Nanobody variants against a Rhizobiaceae serine/threonine protein phosphatase 1

The target was serine/threonine protein phosphatase 1 from Rhizobiaceae, in a sequence that may represent one domain. Its binding site spanned helices bearing both hydrophobic and charged side chains, together with neighbouring strands and loops.

Target sequence: MWTPWKQNSQRSEKAAASRQRLDLRQWDMTGNIYVIPDIHGCLHALHEAERRIAADREDGEDIAIIIYLGDYVDRGPDSAGVIEHLIEDPIKRTHRIMLCGNHDQIFHAVLSAQADPRGWMSLGGRETLRSYGMYDADIDRLSASPRKLAEAVRLHVPDSHKLFLKLLPVAACIGPRHIFVHAGLYPGRPLELQTDEHLMWIREPFLTNGPQMPVVVVHGHTIVREPEFREDRIALDTGAYRSGHLTVLKIAKGSVSLI

Starting nanobody: QVQLQESGGGLVQAGGSLRLSCAASGYTSSLKIDAWYRQAPGKEREFVAAILFIFNPNYADSVKGRFTISRDNAKNTVYLQMNSLKPEDTAVYYCAALTARLSDKPPYWGQGTQVTVSS

Folding the sequences together gives this model.
Amino acid sequence: MWTPWKQNSQRSEKAAASRQRLDLRQWDMTGNIYVIPDIHGCLHALHEAERRIAADREDGEDIAIIIYLGDYVDRGPDSAGVIEHLIEDPIKRTHRIMLCGNHDQIFHAVLSAQADPRGWMSLGGRETLRSYGMYDADIDRLSASPRKLAEAVRLHVPDSHKLFLKLLPVAACIGPRHIFVHAGLYPGRPLELQTDEHLMWIREPFLTNGPQMPVVVVHGHTIVREPEFREDRIALDTGAYRSGHLTVLKIAKGSVSLI
Amino acid sequence: QVQLQESGGGLVQAGGSLRLSCAASGYTSSLKIDAWYRQAPGKEREFVAAILFIFNPNYADSVKGRFTISRDNAKNTVYLQMNSLKPEDTAVYYCAALTARLSDKPPYWGQGTQVTVSS
């Protein structure tokens, strides 16, 4: 399995680029929070998940937030359509917070000439290239030259999508207790001291030990058979690119549920 | 057609402030992302700041804490407040506006406004 900390440990001194962490703990939010995990190019499942959110909304409710945990691209058939949709206006009376997943960071690194696209191809990147209008024959031909493949990828991806991927924050704190993140965090460290790599890639020791702070971490990344509720973390990624169904978590005042 | 017009550039001493404006006109309802870039002589154009949605501004590391991007939707204008300016901030500043559409690949660019920070 490809891991960024092994790669980065050989180059760690200079690679401290850091994505934004949204600190919304002081934001006076009275509306519901909805959470959608790893989409992986499944635009139809995303539409269905958002229809469930829309159906859950009642007239007169405060503005809600929909939090997307990252991994918008790769594996599924329509990564380009997912990004296009997420840039467009959200459901009425909702705001989007979109977090960066490890697949989104890899795609960004390829687009910015900072990663070899061939490693990405084994992680579901071919499906992403197809969604941007590249045919398999061209992908195969260009794969003999990593530089030419990277150039072709950059030409097929709109600047709005490139900027979308560049701008994704890696985490959000909302309210007194909730942290939203793609993968998790290293136990016992406050969010501002986490590396981007931990926030987008971690599995252990986070999955076993939890955050070891007085918070509840809501995350995707590690596939579970069904949503997993622990005292200190909630795992939502059920592999929608295989099942066709996206989990939607609802956090309302006094309750947490699936819709 | 979308047109973008920057204003507010000029000469300022180090430690000073400037506020850049970018007014958008024409068919603007499809624009979803506003951004500022800059280009110093002999260098490549570099990202400065963007707003994807009204609550989530984002900044290059070199300007964090000194620059603030904001938007006035009623005026269709995006701003860049630049404080604690340094000679290294000297550049032509460009605003950019982008749609979500796959078919609309290049950003709309303004003409640029010169910012010069003297030591």

All structures and effects were computed rather than measured, with each effect judged from a predicted interface. Numbering is sequential along each chain and follows no antibody scheme. Each variant introduced nanobody mutations into the parent sequence, the best design up to that point.

(1) A35I/N56Q was predicted to bind more weakly than the starting sequence. Ala35 in CDR1 had only grazed target Leu163, and Asn56 in CDR2 had lightly touched target Leu22, Arg96 and Ile97. The variant could not be placed reliably, and these marginal contacts did not explain the loss.

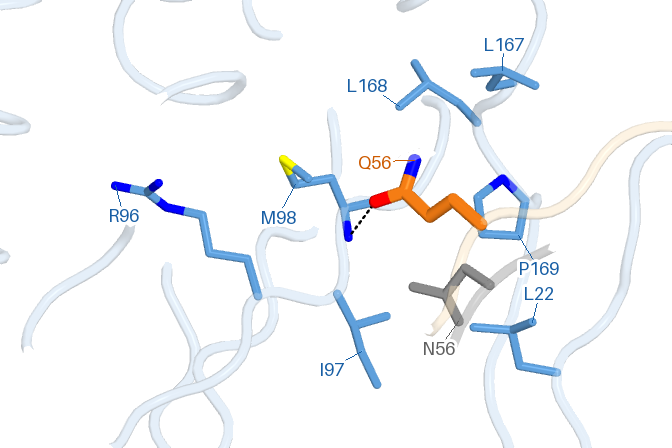
N56Q near target Leu22, Arg96 and Ile97, with the old side chain gray, the new one orange and target residues blue. Only one of the repeated predictions is pictured each time, with dashes for its possible hydrogen bonds; only those that persist from model to model count as bonds in the text.

(2) For I33G/L102N, predicted binding was much weaker. Ile33 in CDR1 had rested against target Ser160 and Leu163, and Leu102 in CDR3 against target Ala80, Tyr132, Pro158 and His161. No dependable complex emerged. Both mutations removed nonpolar surface, so either could have been responsible.

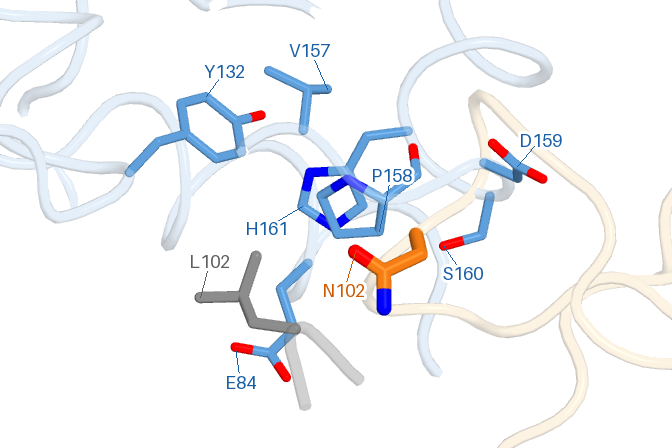
L102N, overlaid on the parent pose, near target Tyr132, Pro158 and His161.

(3) A50V/K105N was predicted to bind much more weakly. Ala50 in CDR2 had contacted target Leu167, whereas Lys105 in CDR3 had scarcely reached target Asp159. Crowding by the branched valine or loss of charge attraction may have contributed, but the variant's orientation was uncertain.

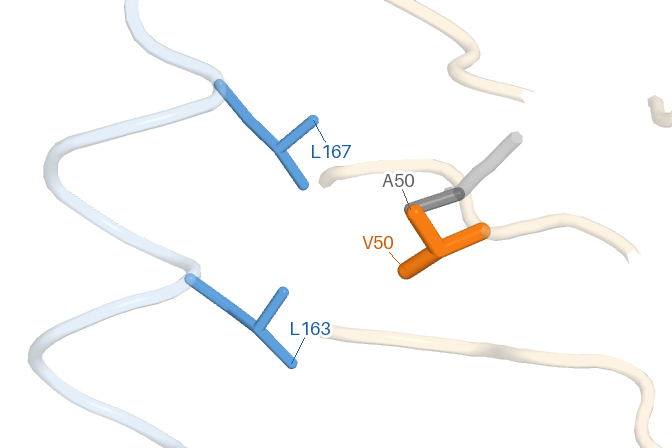
A50V beside target Leu163 and Leu167.

(4) Predicted binding was far weaker with L52Y/P107L. Leu52 in CDR2 had lain against target Phe164, and Pro107 in CDR3 against target Asp159. Tyrosine adds bulk and replacing proline frees the backbone, but without a reliable model neither effect could be singled out.

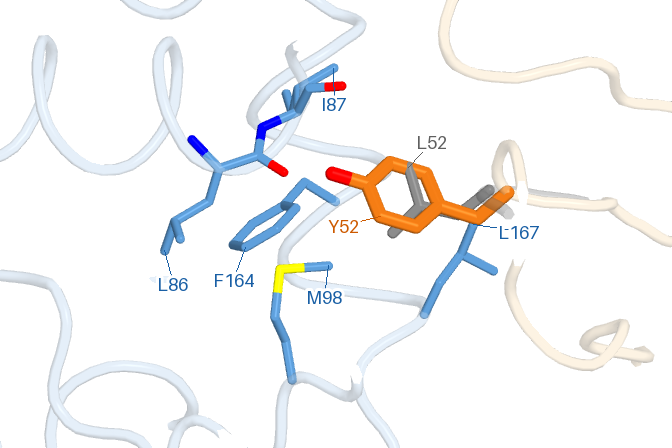
L52Y, overlaid on the parent pose, near target Ile87, Met98 and Phe164.

(5) The single mutation N58I weakened predicted binding. Asn58 in CDR2 had contacted target Leu167, and the variant had no well-defined binding mode. A hydrophobic neighbour was apparently not enough to make a branched, nonpolar side chain suitable here.

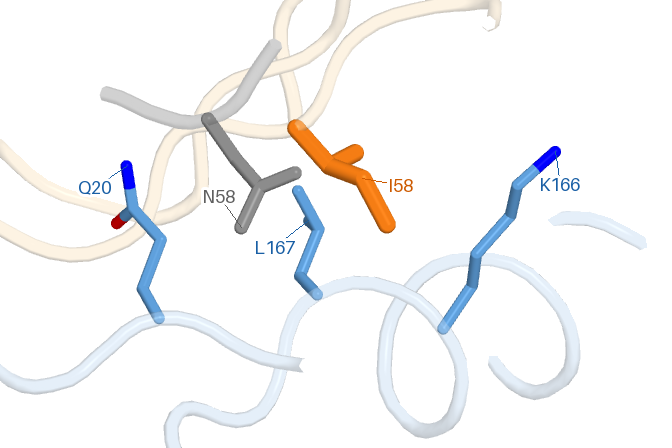
N58I near target Gln20, Lys166 and Leu167.

(6) K32T was predicted to bind far more weakly. Lys32 in CDR1 had packed against target Ile87 and Glu88 and formed salt bridges with target Glu88 and Asp89. Although the new arrangement was uncertain, a short, neutral threonine cannot supply those charge pairs, which probably accounted for the loss.

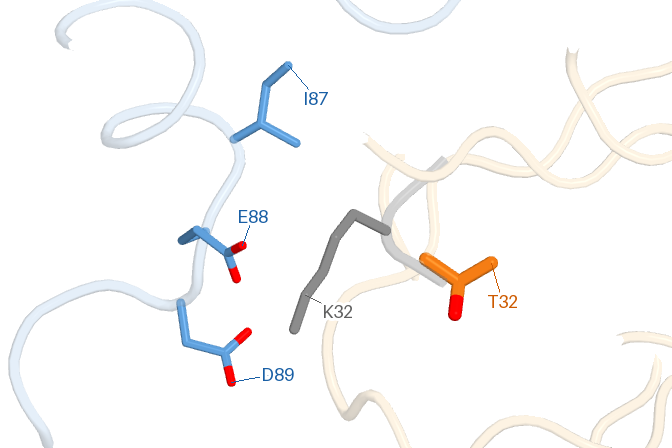
K32T, overlaid on the parent pose, beside target Ile87, Glu88 and Asp89.

(7) With A35K, predicted binding was much weaker. Ala35 had made only glancing contact with target Leu163, and the variant could not be positioned with confidence. Together with variant 1, this suggested little room for a larger side chain.

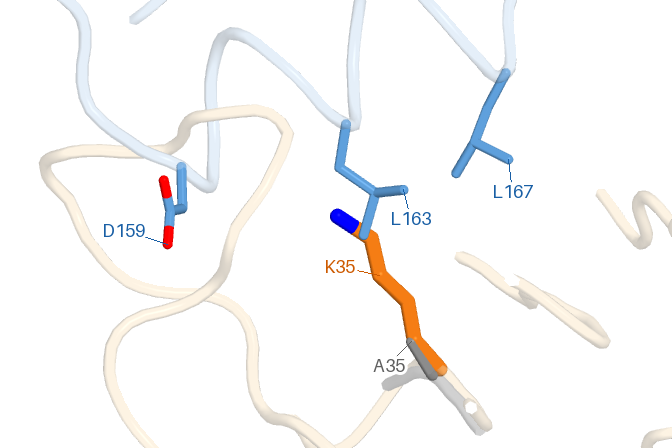
A35K, overlaid on the parent pose, near target Asp159, Leu163 and Leu167.

(8) I33Y/F53L gave far weaker predicted binding. Ile33 had contacted target Ser160 and Leu163, while Phe53 in CDR2 had rested on target Met98. Tyrosine may have fitted poorly against the helix, but no trustworthy complex was obtained and the two effects were not separated.

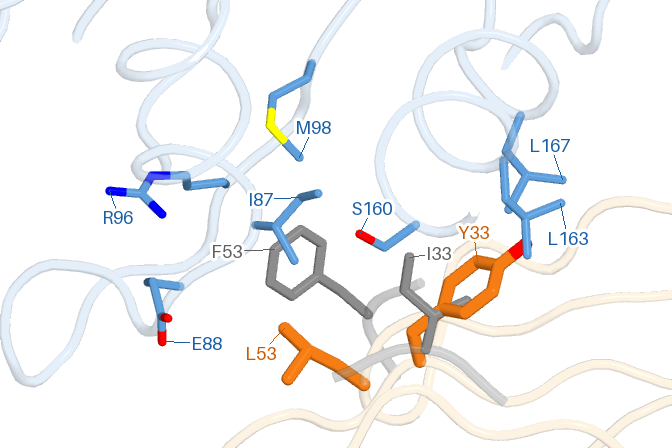
I33Y/F53L, overlaid on the parent pose, near target Met98, Ser160 and Leu163.

(9) F55L/A100K was predicted to bind much more weakly. Phe55 in CDR2 had packed against target Trp27 and His95. Ala100 in CDR3 had sat against target Ile87 and Glu88, with its backbone hydrogen-bonded to target His161. Lost aromatic packing and crowding by lysine were both plausible causes, though the variant's placement remained unresolved.

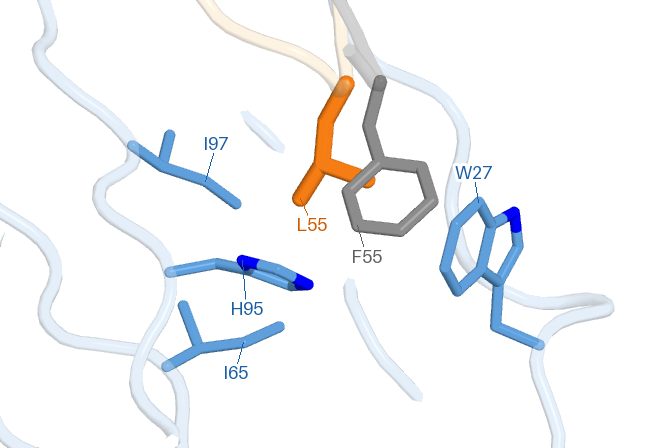
F55L near target Trp27, His95 and Ile97.

(10) L102V was predicted to bind much more tightly and replaced the starting design as the parent sequence. Leu102 had contacted target Ala80, Tyr132, Pro158 and His161, of which Val102 kept only Ala80. Elsewhere, Phe53 gained packing against target Phe164 and Leu168, as did Asn56 against target Leu22, while Ile33 lost target Leu163 and Ala50 lost target Leu167. The smaller side chain may have let the whole nanobody settle more favourably.

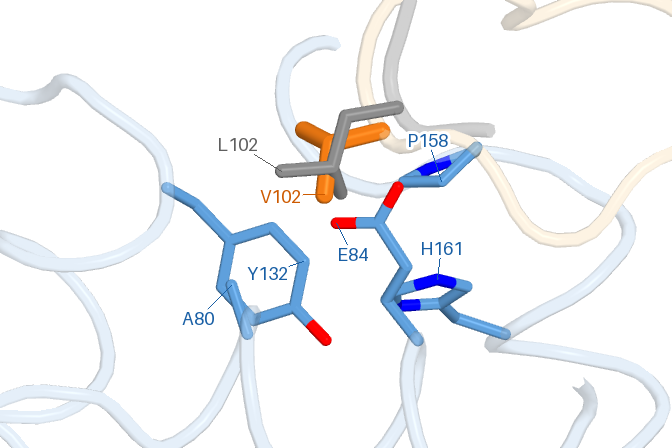
L102V near target Ala80, Tyr132, Pro158 and His161.

(11) N56L/N58Y left predicted binding about the same and was not retained. Leu56 kept the asparagine's contact with target Leu22 but lost target Pro169. Tyr58 preserved contact with target Leu167 and also reached target Gln20 and Pro169. This redistribution of packing brought no net benefit.

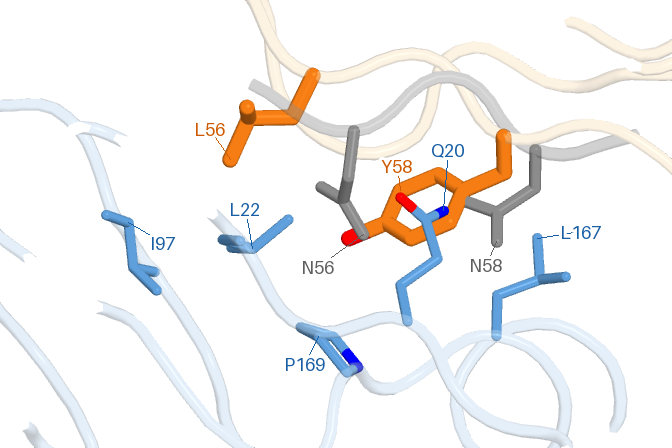
N56L/N58Y near target Gln20, Leu22, Leu167 and Pro169.

(12) Predicted binding was stronger for F53N/P57I, and both mutations were carried forward. Phe53 had packed against target Met98, Phe164, Leu168 and Pro169, whereas Asn53 hydrogen-bonded to the backbone of target Arg96. Ile57 lost the proline's backbone hydrogen bond to target Gln20 and only brushed target Gln20 and Leu167. Ile33 gained contact with target Leu163 and Leu167, and Leu52 with target Ile87, while Asn56 lost target Leu22. Polar pairing with the strand and closer helix packing may together have outweighed the losses.

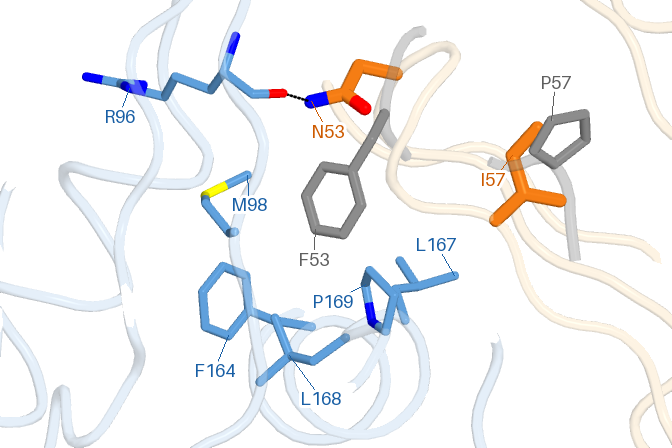
F53N/P57I near target Arg96, Met98, Phe164 and Leu167.

(13) N58D/K105P was predicted to bind about as tightly as the parent sequence, which was kept. Asp58 exchanged a hydrogen bond to the backbone of target Lys166 for a salt bridge with that residue. Pro105 made no persistent contact, whereas Lys105 had hydrogen-bonded to the backbone of target Leu155 and packed against target His156 and Pro158. Gains and losses may have cancelled.

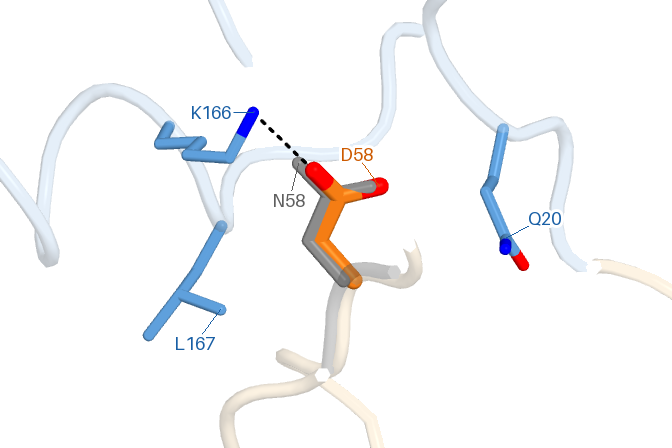
N58D near target Gln20, Lys166 and Leu167.

(14) D34Y/N56Q was predicted to bind more tightly and became the parent sequence. Neither Asp34 nor Tyr34 in CDR1 touched the target consistently. Like Asn56, Gln56 packed against target Met98 and hydrogen-bonded to the backbones of target Met98 and Leu167. The Val102 backbone gained a hydrogen bond to target Glu84, and Leu52 lost target Phe164. These contacts did not clearly explain the improvement. N56Q had also appeared in variant 1, so the partner mutation or the parent sequence probably mattered.

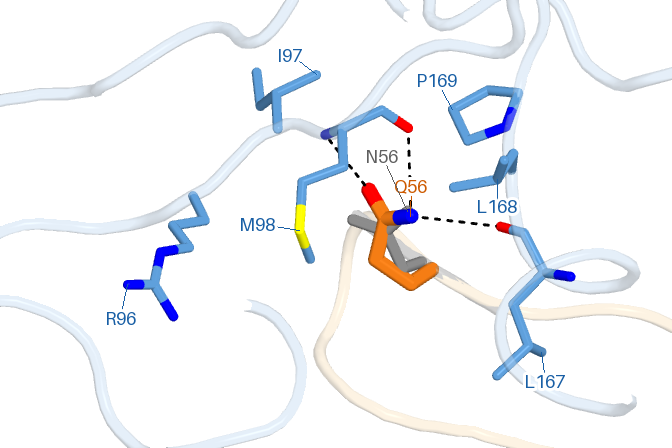
N56Q near target Arg96, Met98 and Leu167.

(15) For Q56V/V102Y, predicted binding was weaker. Val56 contacted target Leu167 but could not reproduce the glutamine's hydrogen bonds. Tyr102 lost the backbone bond to target Glu84 and touched target Ala80, Tyr132, Pro158 and His161, as leucine once had. The result fitted a preference for a compact residue at position 102, although the change at 56 could equally have been responsible.

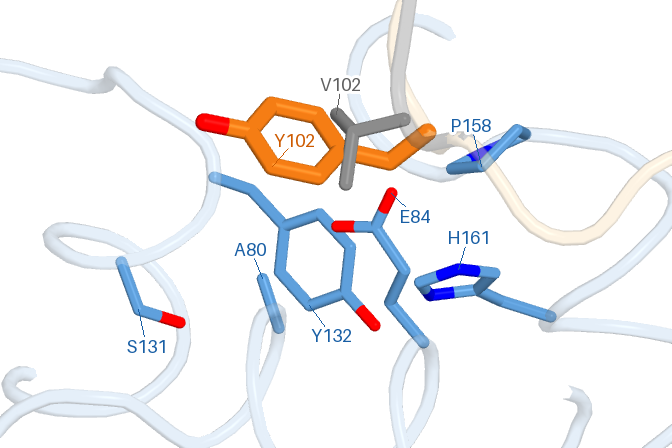
V102Y near target Ala80, Glu84, Tyr132, Pro158 and His161.

(16) N58Q made little difference to predicted binding and was not kept. Gln58 still packed against target Lys166 and Leu167 but lacked the hydrogen bond to the Lys166 backbone. That bond thus appeared dispensable in this parent sequence.

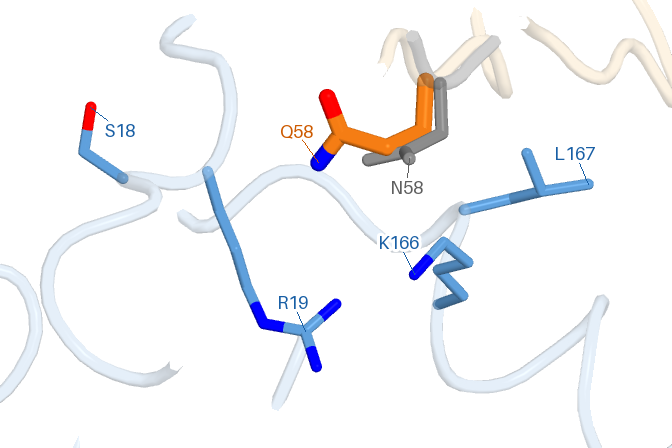
N58Q near target Lys166 and Leu167.

(17) With R101F, predicted binding was essentially unchanged, and the parent sequence stood. Arg101 in CDR3 had only skimmed target Glu84 and Pro158. Phe101 did likewise and also grazed target Glu88, suggesting a peripheral position.

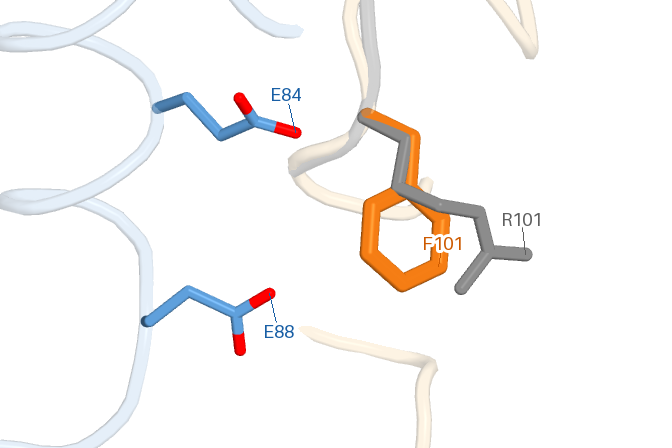
R101F near target Glu84 and Glu88.

The best design overall was variant 14, which carried D34Y/F53N/N56Q/P57I/L102V. It had a confidently modelled interface and was predicted to bind far more tightly than the starting nanobody.

Final sequence: QVQLQESGGGLVQAGGSLRLSCAASGYTSSLKIYAWYRQAPGKEREFVAAILNIFQINYADSVKGRFTISRDNAKNTVYLQMNSLKPEDTAVYYCAALTARVSDKPPYWGQGTQVTVSS

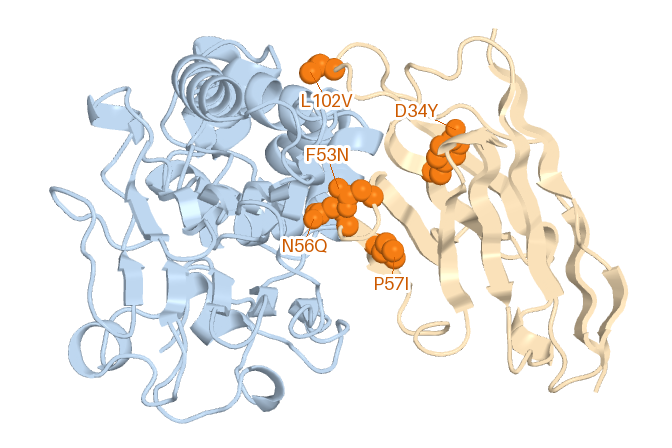
The final complex, with the target pale blue, the nanobody pale orange and side chains that differ from the start as orange spheres.

Overall, the predictions favoured a binder with Lys32 facing target Glu88 and Asp89, and with nonpolar Ile33, Phe47, Ala50, Leu52 and Leu98 covering the helical surface around target Ile87, Leu163 and Leu167. The best design also placed aromatic Phe55 against target Trp27 and offered the amides of Asn53 and Gln56 to the target backbone, although these positions were varied only in pairs. In CDR3, Ala100 lay close against the helices, and compact, nonpolar Val102 gave the only gain attributable to a single mutation. Position 101 tolerated phenylalanine, and position 58 tolerated several side chains with polar groups. The predictions argued against removing the charge at 32, introducing lysine at 35 or placing isoleucine at 58. Less directly, paired mutations disfavoured glycine or tyrosine at 33 and added bulk at 50, 52, 100 and 102.